The target was nitrogen regulation protein C from Alcaligenaceae.

Target sequence: MKTNSFNKKQATEKHVKANKADEENKLTNKNRPFTMDLMTNREREIFLLIKKGLTSKECAIALDLSVRTVEVHRTNLIQKYNVKNIVELVFRINQEERIKNKHP

Starting minibinder: GIEEWEIFEKRAEEFLEEVLKGLSKDDAESLRKFFKRIMRIYREEFEKNEGFSTEEDMEEAFESLKKGLKEEAQ

Structure prediction before any mutation:
């Protein structure tokens, strides 16, 4: 059983806002393609570095960001594409690019 | 824990070696570099989440890795 008394209070306020945004994202993401075109400029910069194998700390140094900011963008990418983790997103983006190359 | 990671990594490396058997030297080198990049990403996710949450989550990660390696090798 997880203890989350402090997180519970912040999670409730964040949960209300996140639920509203998450519901809208889920409804609009039902058939979302796995392309980088849907990423913000910052998300794309981070994602490309991740594909090169950089950790969050390395990404933060390269982009002059905090590690926390990099992690927020990673979480946003995971939620935007409804994937389990960033590795799945890498595989899905690569797969979509191969499909496009096959059927230009 | 670290023991979970070692299990996942060993399984991933064993699968990689099977895929490498069918590749030219240049293709094998390219796949090894891709594998290193992917394993760094998995390691960070593993550390962030303090392990795999369940054995099922580890198996799903391994199945995704196998699929991704096969596709990258083509």
């Amino acid at each position: 059983m997880k203890t989350n008394s402090f997180n519970k209070k912040q999670a409730t306020e964040k949960h209300v806002k996140a639920n509203k945004a998450d519901e809208e994202n889920k409804l609009t993401n039902k058939n979302r393609p796995f392309t980088m075109d849907l990423m913000t400029n910052r998300e794309r910069e981070i994602f490309l570095l991740i594909k090169k194998g950089l950790t969050s700390k390395e990404c933060a140094i390269a982009l002059d960001l905090s590690v926390r900011t990099v992690e927020v963008h990673r979480t946003n990418l995971i939620q935007k594409y409804n994937v389990k983790n960033i590795v799945e997103l890498v595989f899905r983006i690569n797969q979509e690019e191969r499909i496009k190359n096959k059927h230009p | 824990g670290i023991e979970e990671w070692e299990i996942f990594e060993k399984r991933a490396e064993e699968f990689l070696e099977e895929v490498l058997k069918g590749l030219s030297k240049d293709d094998a080198e390219s796949l090894r570099k891709f594998f290193k990049r992917i394993m760094r990403i998995y390691r960070e996710e593993f550390e962030k989440n303090e392990g795999f949450s369940t054995e099922e989550d580890m198996e799903e990660a391994f199945e995704s890795l196998k699929k991704g390696l096969k596709e990258e090798a083509q």

All structures and changes in binding described here were computed, not measured.

## Variant 1

With I38V, I41L and Y42F in helix 2 and S64L in helix 3, predicted affinity rose sharply. Val38 kept the contact with the target's Phe91, while Leu41 retained Ile50 and traded Val87 for Gly53 and Val90. Phe42 added Phe91 to its Val87 contact, and Leu64 lay against Val87, Glu88 and Phe91, where serine had only grazed the last. Better coverage of this largely nonpolar patch probably helped, though no single mutation could be credited. This became the parent.

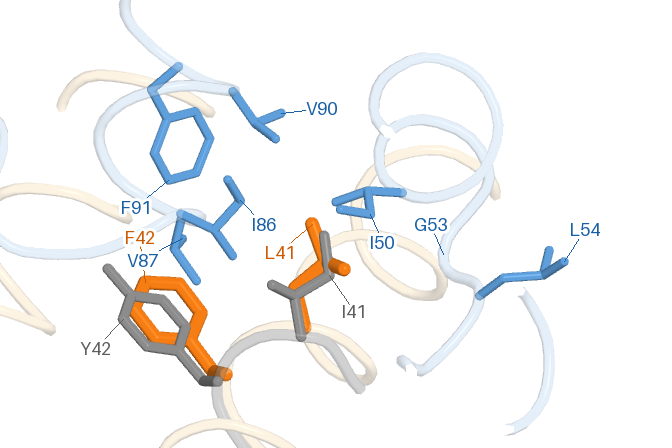
I41L and Y42F near target Ile50, Val87, Val90 and Phe91, with old side chains gray, new ones orange and target residues blue. These views use one predicted model apiece and draw its polar contacts as dashes; a bond that most other predictions lack is treated as absent in the text.

## Variant 2

F34Y and E71H were predicted to diminish binding greatly. The parent's Phe34 rested on target Phe91, and its Glu71 bonded to target Gln95 and Arg98. The variant could not be placed reliably, so a hydroxyl at a nonpolar contact and a lost salt bridge were only possible explanations.

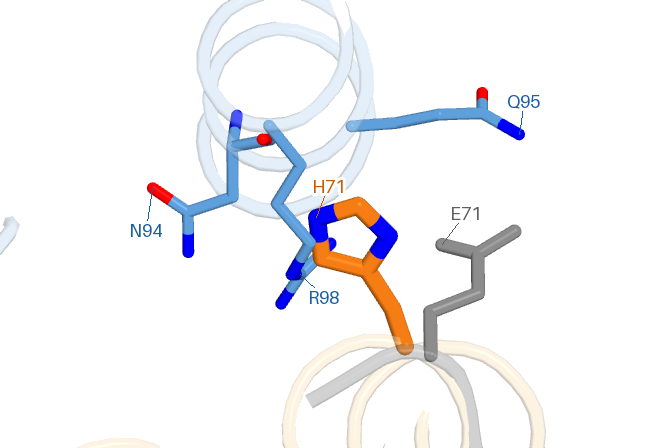
E71H, overlaid on the parent's pose, near target Gln95 and Arg98.

## Variant 3

F34K with E44R was expected to reduce affinity severely. No credible complex emerged. Lysine put a charge where the ring had met target Phe91, and arginine replaced a glutamate that hydrogen-bonded to target Ser56 and paired with Arg74. Either could have been costly.

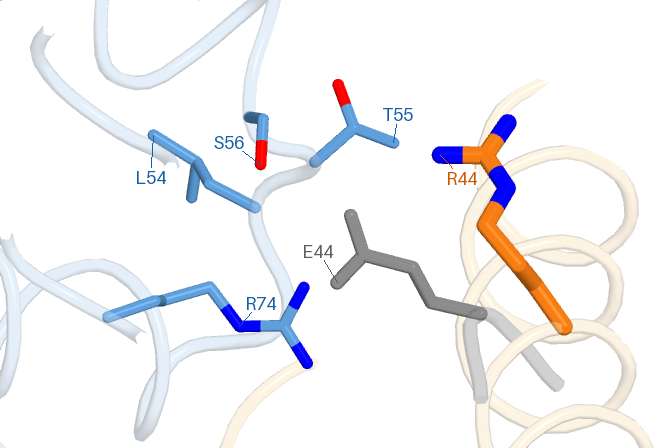
E44R near target Thr55, Ser56 and Arg74.

## Variant 4

Predicted affinity fell steeply with V38K, E45D, K48R and E60V. In the parent, Val38 touched target Phe91, and the other three formed salt bridges with target Arg74, Glu71 and Lys84, respectively. Lysine on the nonpolar patch was a plausible culprit, but without a dependable pose the cause remained open.

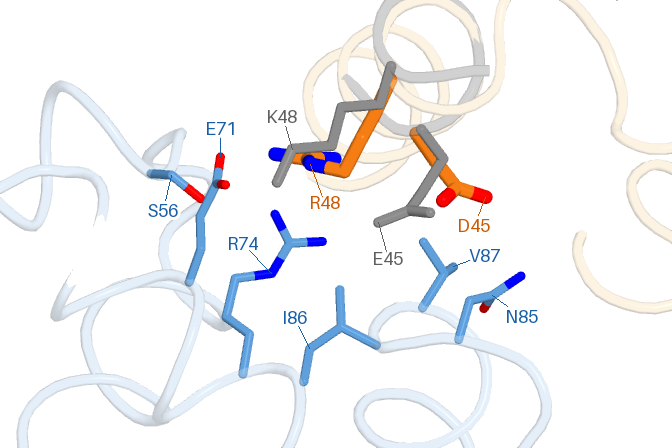
E45D and K48R, overlaid on the parent's pose, near target Glu71 and Arg74.

## Variant 5

The combination of L41F, F42Y, E60L and E72Q was predicted to be very harmful. Its binding mode was unresolved. Phenylalanine may have been too bulky for Leu41's place among target Ile50, Gly53 and Val90, and the binder also gave up the acids that paired with target Lys84 and Arg98.

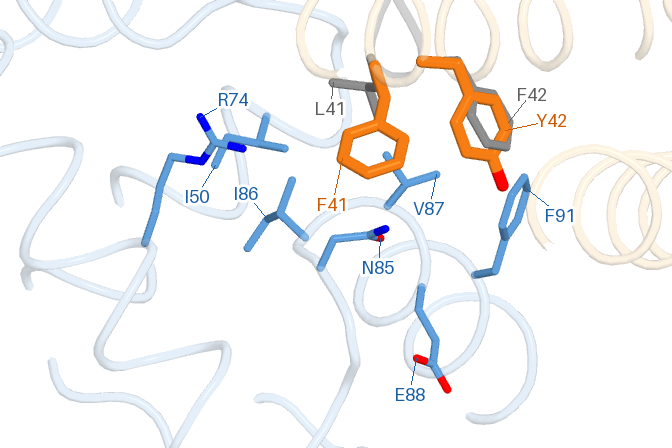
L41F and F42Y, overlaid on the parent's pose, near target Ile50, Val87 and Phe91.

## Variant 6

A variant carrying R40Q and F42I was predicted to bind far more weakly. Arg40 had bonded to the target's Gly53 backbone and Glu58, and Phe42 had covered Val87 and Phe91. Glutamine lacks the charge and isoleucine the ring, but the pose was too uncertain to show which mattered.

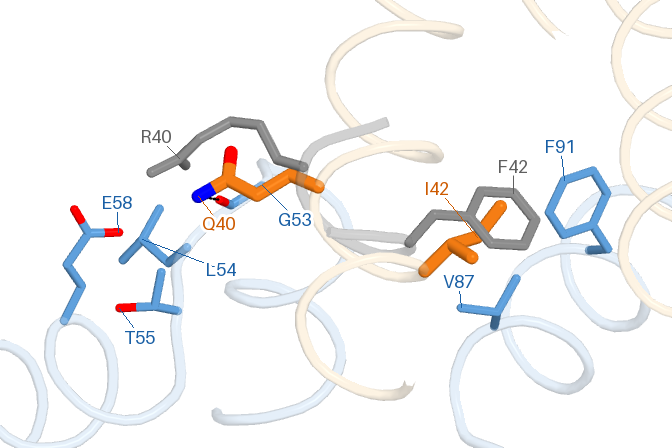
R40Q and F42I near target Gly53, Glu58, Val87 and Phe91.

## Variant 7

R37I and E72H were expected to enhance affinity considerably. In helix 2, Ile37 gave up arginine's hydrogen bond to the target's Lys51 backbone and nestled against Lys51 and Lys52, perhaps easing repulsion from those lysines. In helix 3, His72 exchanged a salt bridge with target Arg98 for close contact and a backbone hydrogen bond with it, plus a hydrogen bond to Asn94. The binder's Phe34 also reached Asn94. Both mutations were carried forward.

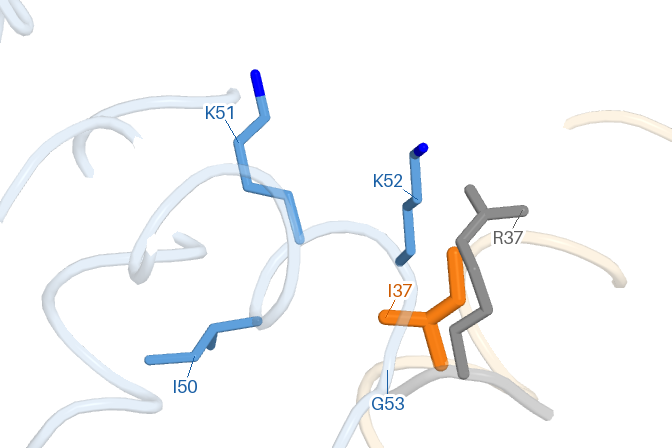
R37I beside target Lys51 and Lys52.

## Variant 8

D27E and E50R left predicted affinity about the same. Neither position, one in helix 2 and one in the following loop, held a steady target contact before or after. The parent was retained.

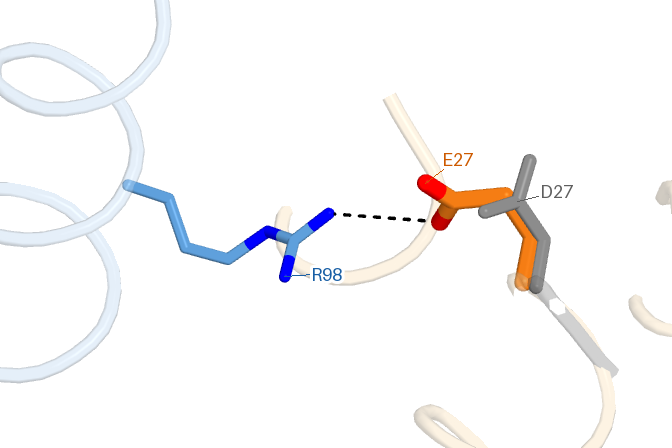
D27E with target Arg98.

## Variant 9

Four helix 3 mutations, E60Q, L64I, G68M and H72Y, were predicted to diminish binding markedly. The binder shifted. Gln60 kept only a hydrogen bond and close contact with target Lys84 in place of the salt bridge, Ile64 lost Val87, and Tyr72 left Asn94 and Arg98. Met68 reached Val87 and Phe91, but the binder's Phe34 and Val38 came away from Phe91, suggesting that the added bulk had displaced helix 2.

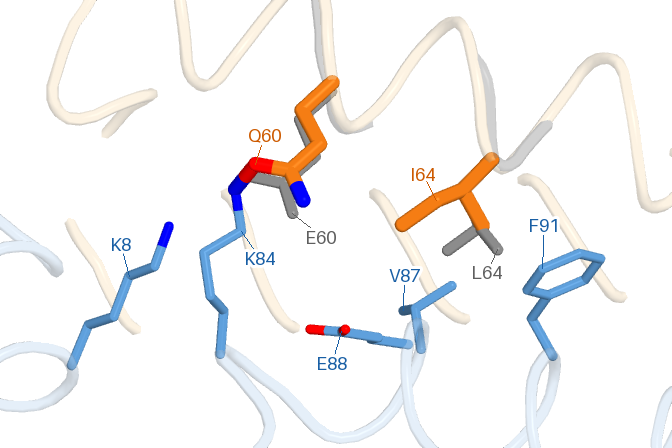
L64I and E60Q near target Lys84, Val87 and Phe91, with the parent overlaid on the new pose.

## Variant 10

The loop mutations E50R and G51I were predicted to boost binding. Neither old residue had engaged the target steadily. Arg50 now formed a salt bridge with target Glu71, despite lying near the like-charged Arg74, and Ile51 rested against Asn85. The binder's Lys48 also moved away from Arg74. Because E50R had done nothing in variant 8, Ile51 probably contributed directly or positioned the arginine. This became the new parent.

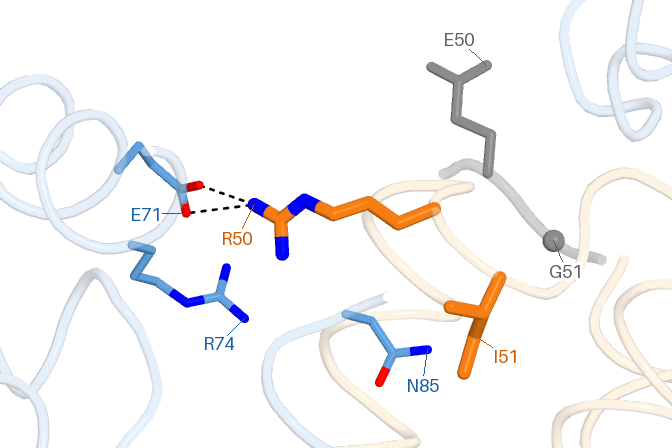
E50R and G51I near target Glu71, Arg74 and Asn85, with the previous parent overlaid on the new pose.

## Variant 11

Together, F42Y, S53T, L64S and H72Q were predicted to be harmless. Tyr42 still covered target Val87 and Phe91, and loop position 53 stayed free. Ser64 and Gln72 merely brushed Phe91 and Asn94, respectively, and the contacts did not explain why these losses cost so little. Phe42, Leu64 and His72 thus seemed dispensable in this background, although the parent kept them.

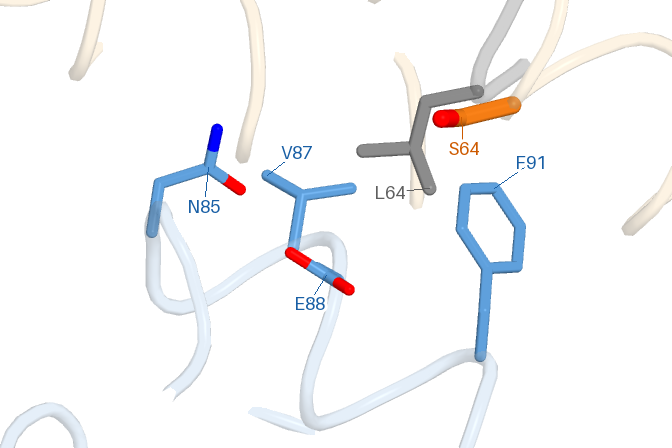
L64S near target Val87, Glu88 and Phe91.

## Variant 12

Predicted affinity hardly moved with I2E and K36R. These positions, in helices 1 and 2, made no lasting target contact with either side chain, and neither mutation was kept.

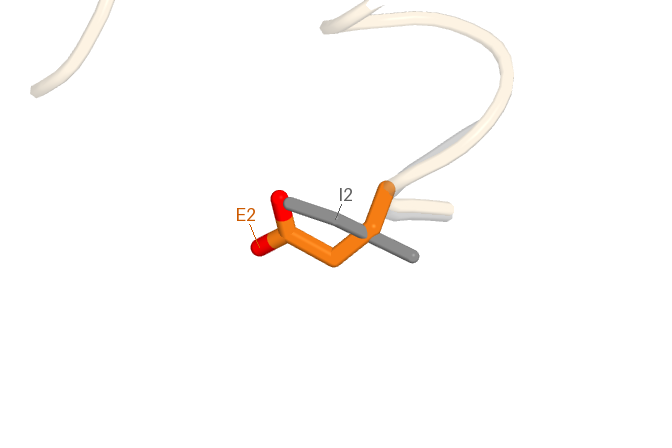
I2E, with no target residue close enough to draw.

## Variant 13

G1P, E4L, S53K and T54N were expected to leave affinity essentially unchanged. None of these N-terminal or loop positions engaged the target steadily. The binder's Leu64 lost target Val87 without evident cost, and the parent stood.

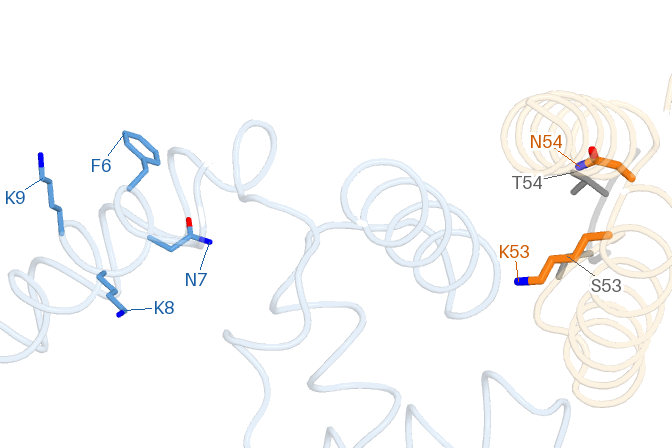
S53K and T54N with target Phe6, Asn7, Lys8 and Lys9.

## Variant 14

With I37H and E44L, the binder was predicted to bind much more weakly. His37 kept target Lys52 and gained a hydrogen bond to the Lys51 backbone. Leu44, however, could not replace glutamate's hydrogen bonds to the side chain and backbone of target Ser56, and only skimmed Gly53 and Thr55. The pose shifted, and the binder's Leu41 left Ile50 and Gly53 for Val87. Losing the Ser56 anchor was the likelier cause, though it was not tested alone.

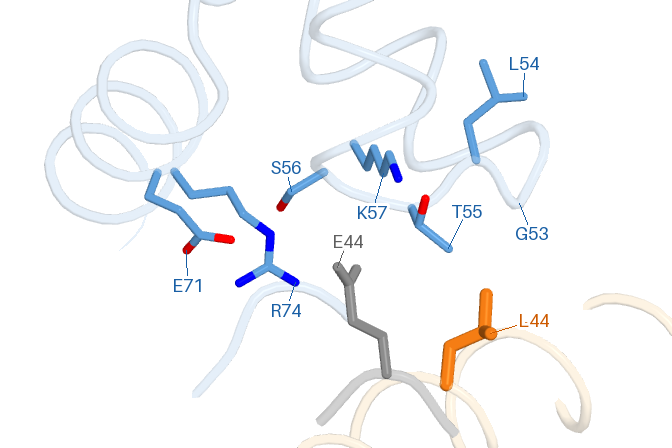
E44L near target Gly53, Thr55 and Ser56.

## Variant 15

K33E and E71A had little effect on predicted affinity and were not adopted. Position 33 stayed out of contact. In this parent the binder's Glu71 simply leaned on target Gln95, which alanine also managed.

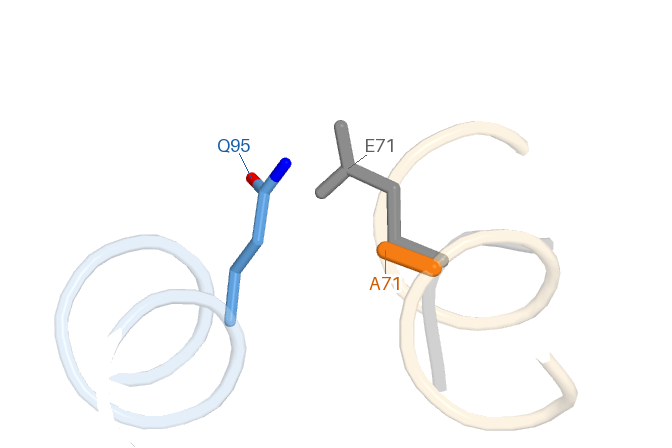
E71A beside target Gln95.

## Variant 16

Pairing D57E with E71A was predicted to be neutral. Position 57 in helix 3 made no steady contact, and Ala71 again met target Gln95, suggesting that the acid was unnecessary here. The parent stayed.

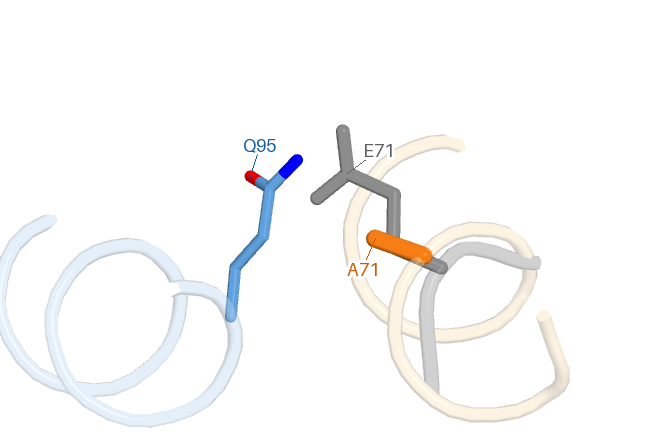
E71A next to target Gln95.

## Variant 17

For G1S and D27E, predicted affinity stayed level. Both positions remained outside the interface, and the mutations were dropped.

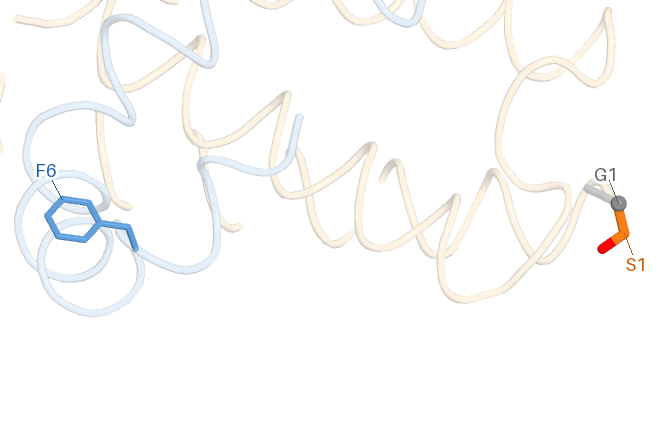
G1S with target Phe6.

## Variant 18

S30E and K66R were expected to make little difference to affinity. Ser30 had only grazed target Arg98, and glutamate formed no lasting salt bridge with it. Position 66 stayed clear of the target, and the parent was retained.

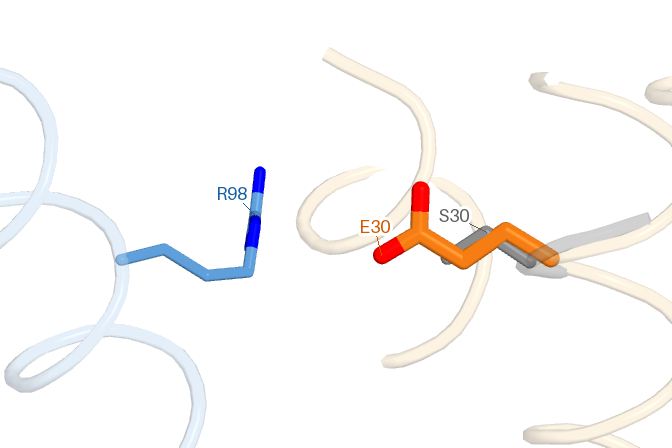
S30E with target Arg98.

## Variant 19

T54W with H72D was predicted to be strongly harmful. Loop position 54 had no steady target contact before or after. Asp72 kept the hydrogen bond to target Asn94 and gained a salt bridge to Arg98, but lost histidine's close contact and backbone bond there. The binder's Gln74 also lost its backbone hydrogen bond to target Lys102. Since Gln72 had been tolerated with fewer contacts, these changes did not fully explain the result.

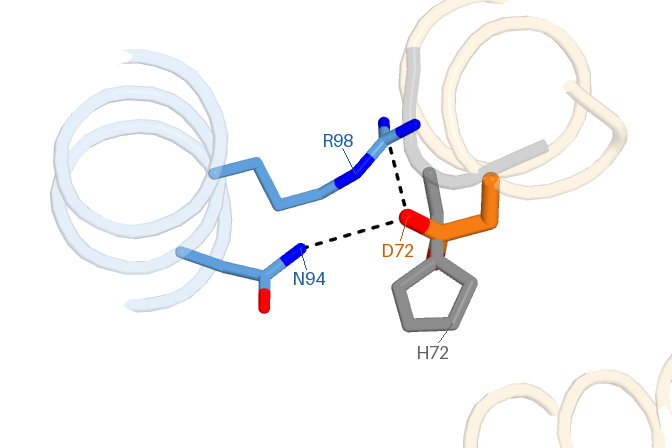
H72D near target Asn94 and Arg98.

## What the predictions favor

The best design was variant 10, which carried R37I, I38V, I41L, Y42F, E50R, G51I, S64L and E72H and was predicted to bind far more tightly than the starting binder.

Final sequence: GIEEWEIFEKRAEEFLEEVLKGLSKDDAESLRKFFKIVMRLFREEFEKNRIFSTEEDMEEAFELLKKGLKEHAQ

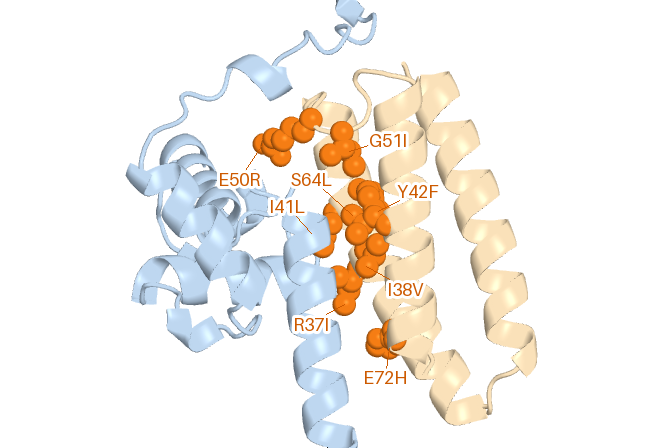
The whole final complex, with the target pale blue, the binder pale orange and side chains that differ from the start as orange spheres.

The predictions favored nonpolar cover for the target's Ile50, Val87, Val90 and Phe91, supplied by the binder's Phe34, Val38, Leu41 and either phenylalanine or tyrosine at 42. Isoleucine at 37 suited the neighboring target Lys52. Around this core, the binder's Glu44 hydrogen-bonded to Ser56, and its Arg40, Glu45 and Glu60 paired with target Glu58, Arg74 and Lys84. In the loop, Arg50 with Ile51 extended the interface to target Glu71 and Asn85. The binder's Leu64, Glu71 and His72 made contacts but tolerated some substitutions, and the tested positions outside the interface mostly mattered little.

The predictions disfavored variants with lysine at 34 or 38, extra bulk at 41 or 68, no ring at 42, aspartate at 72 alongside tryptophan at 54, or loss of Arg40, Glu44 or Glu60. Each of these came with other mutations, so they are cautions rather than individually established rules.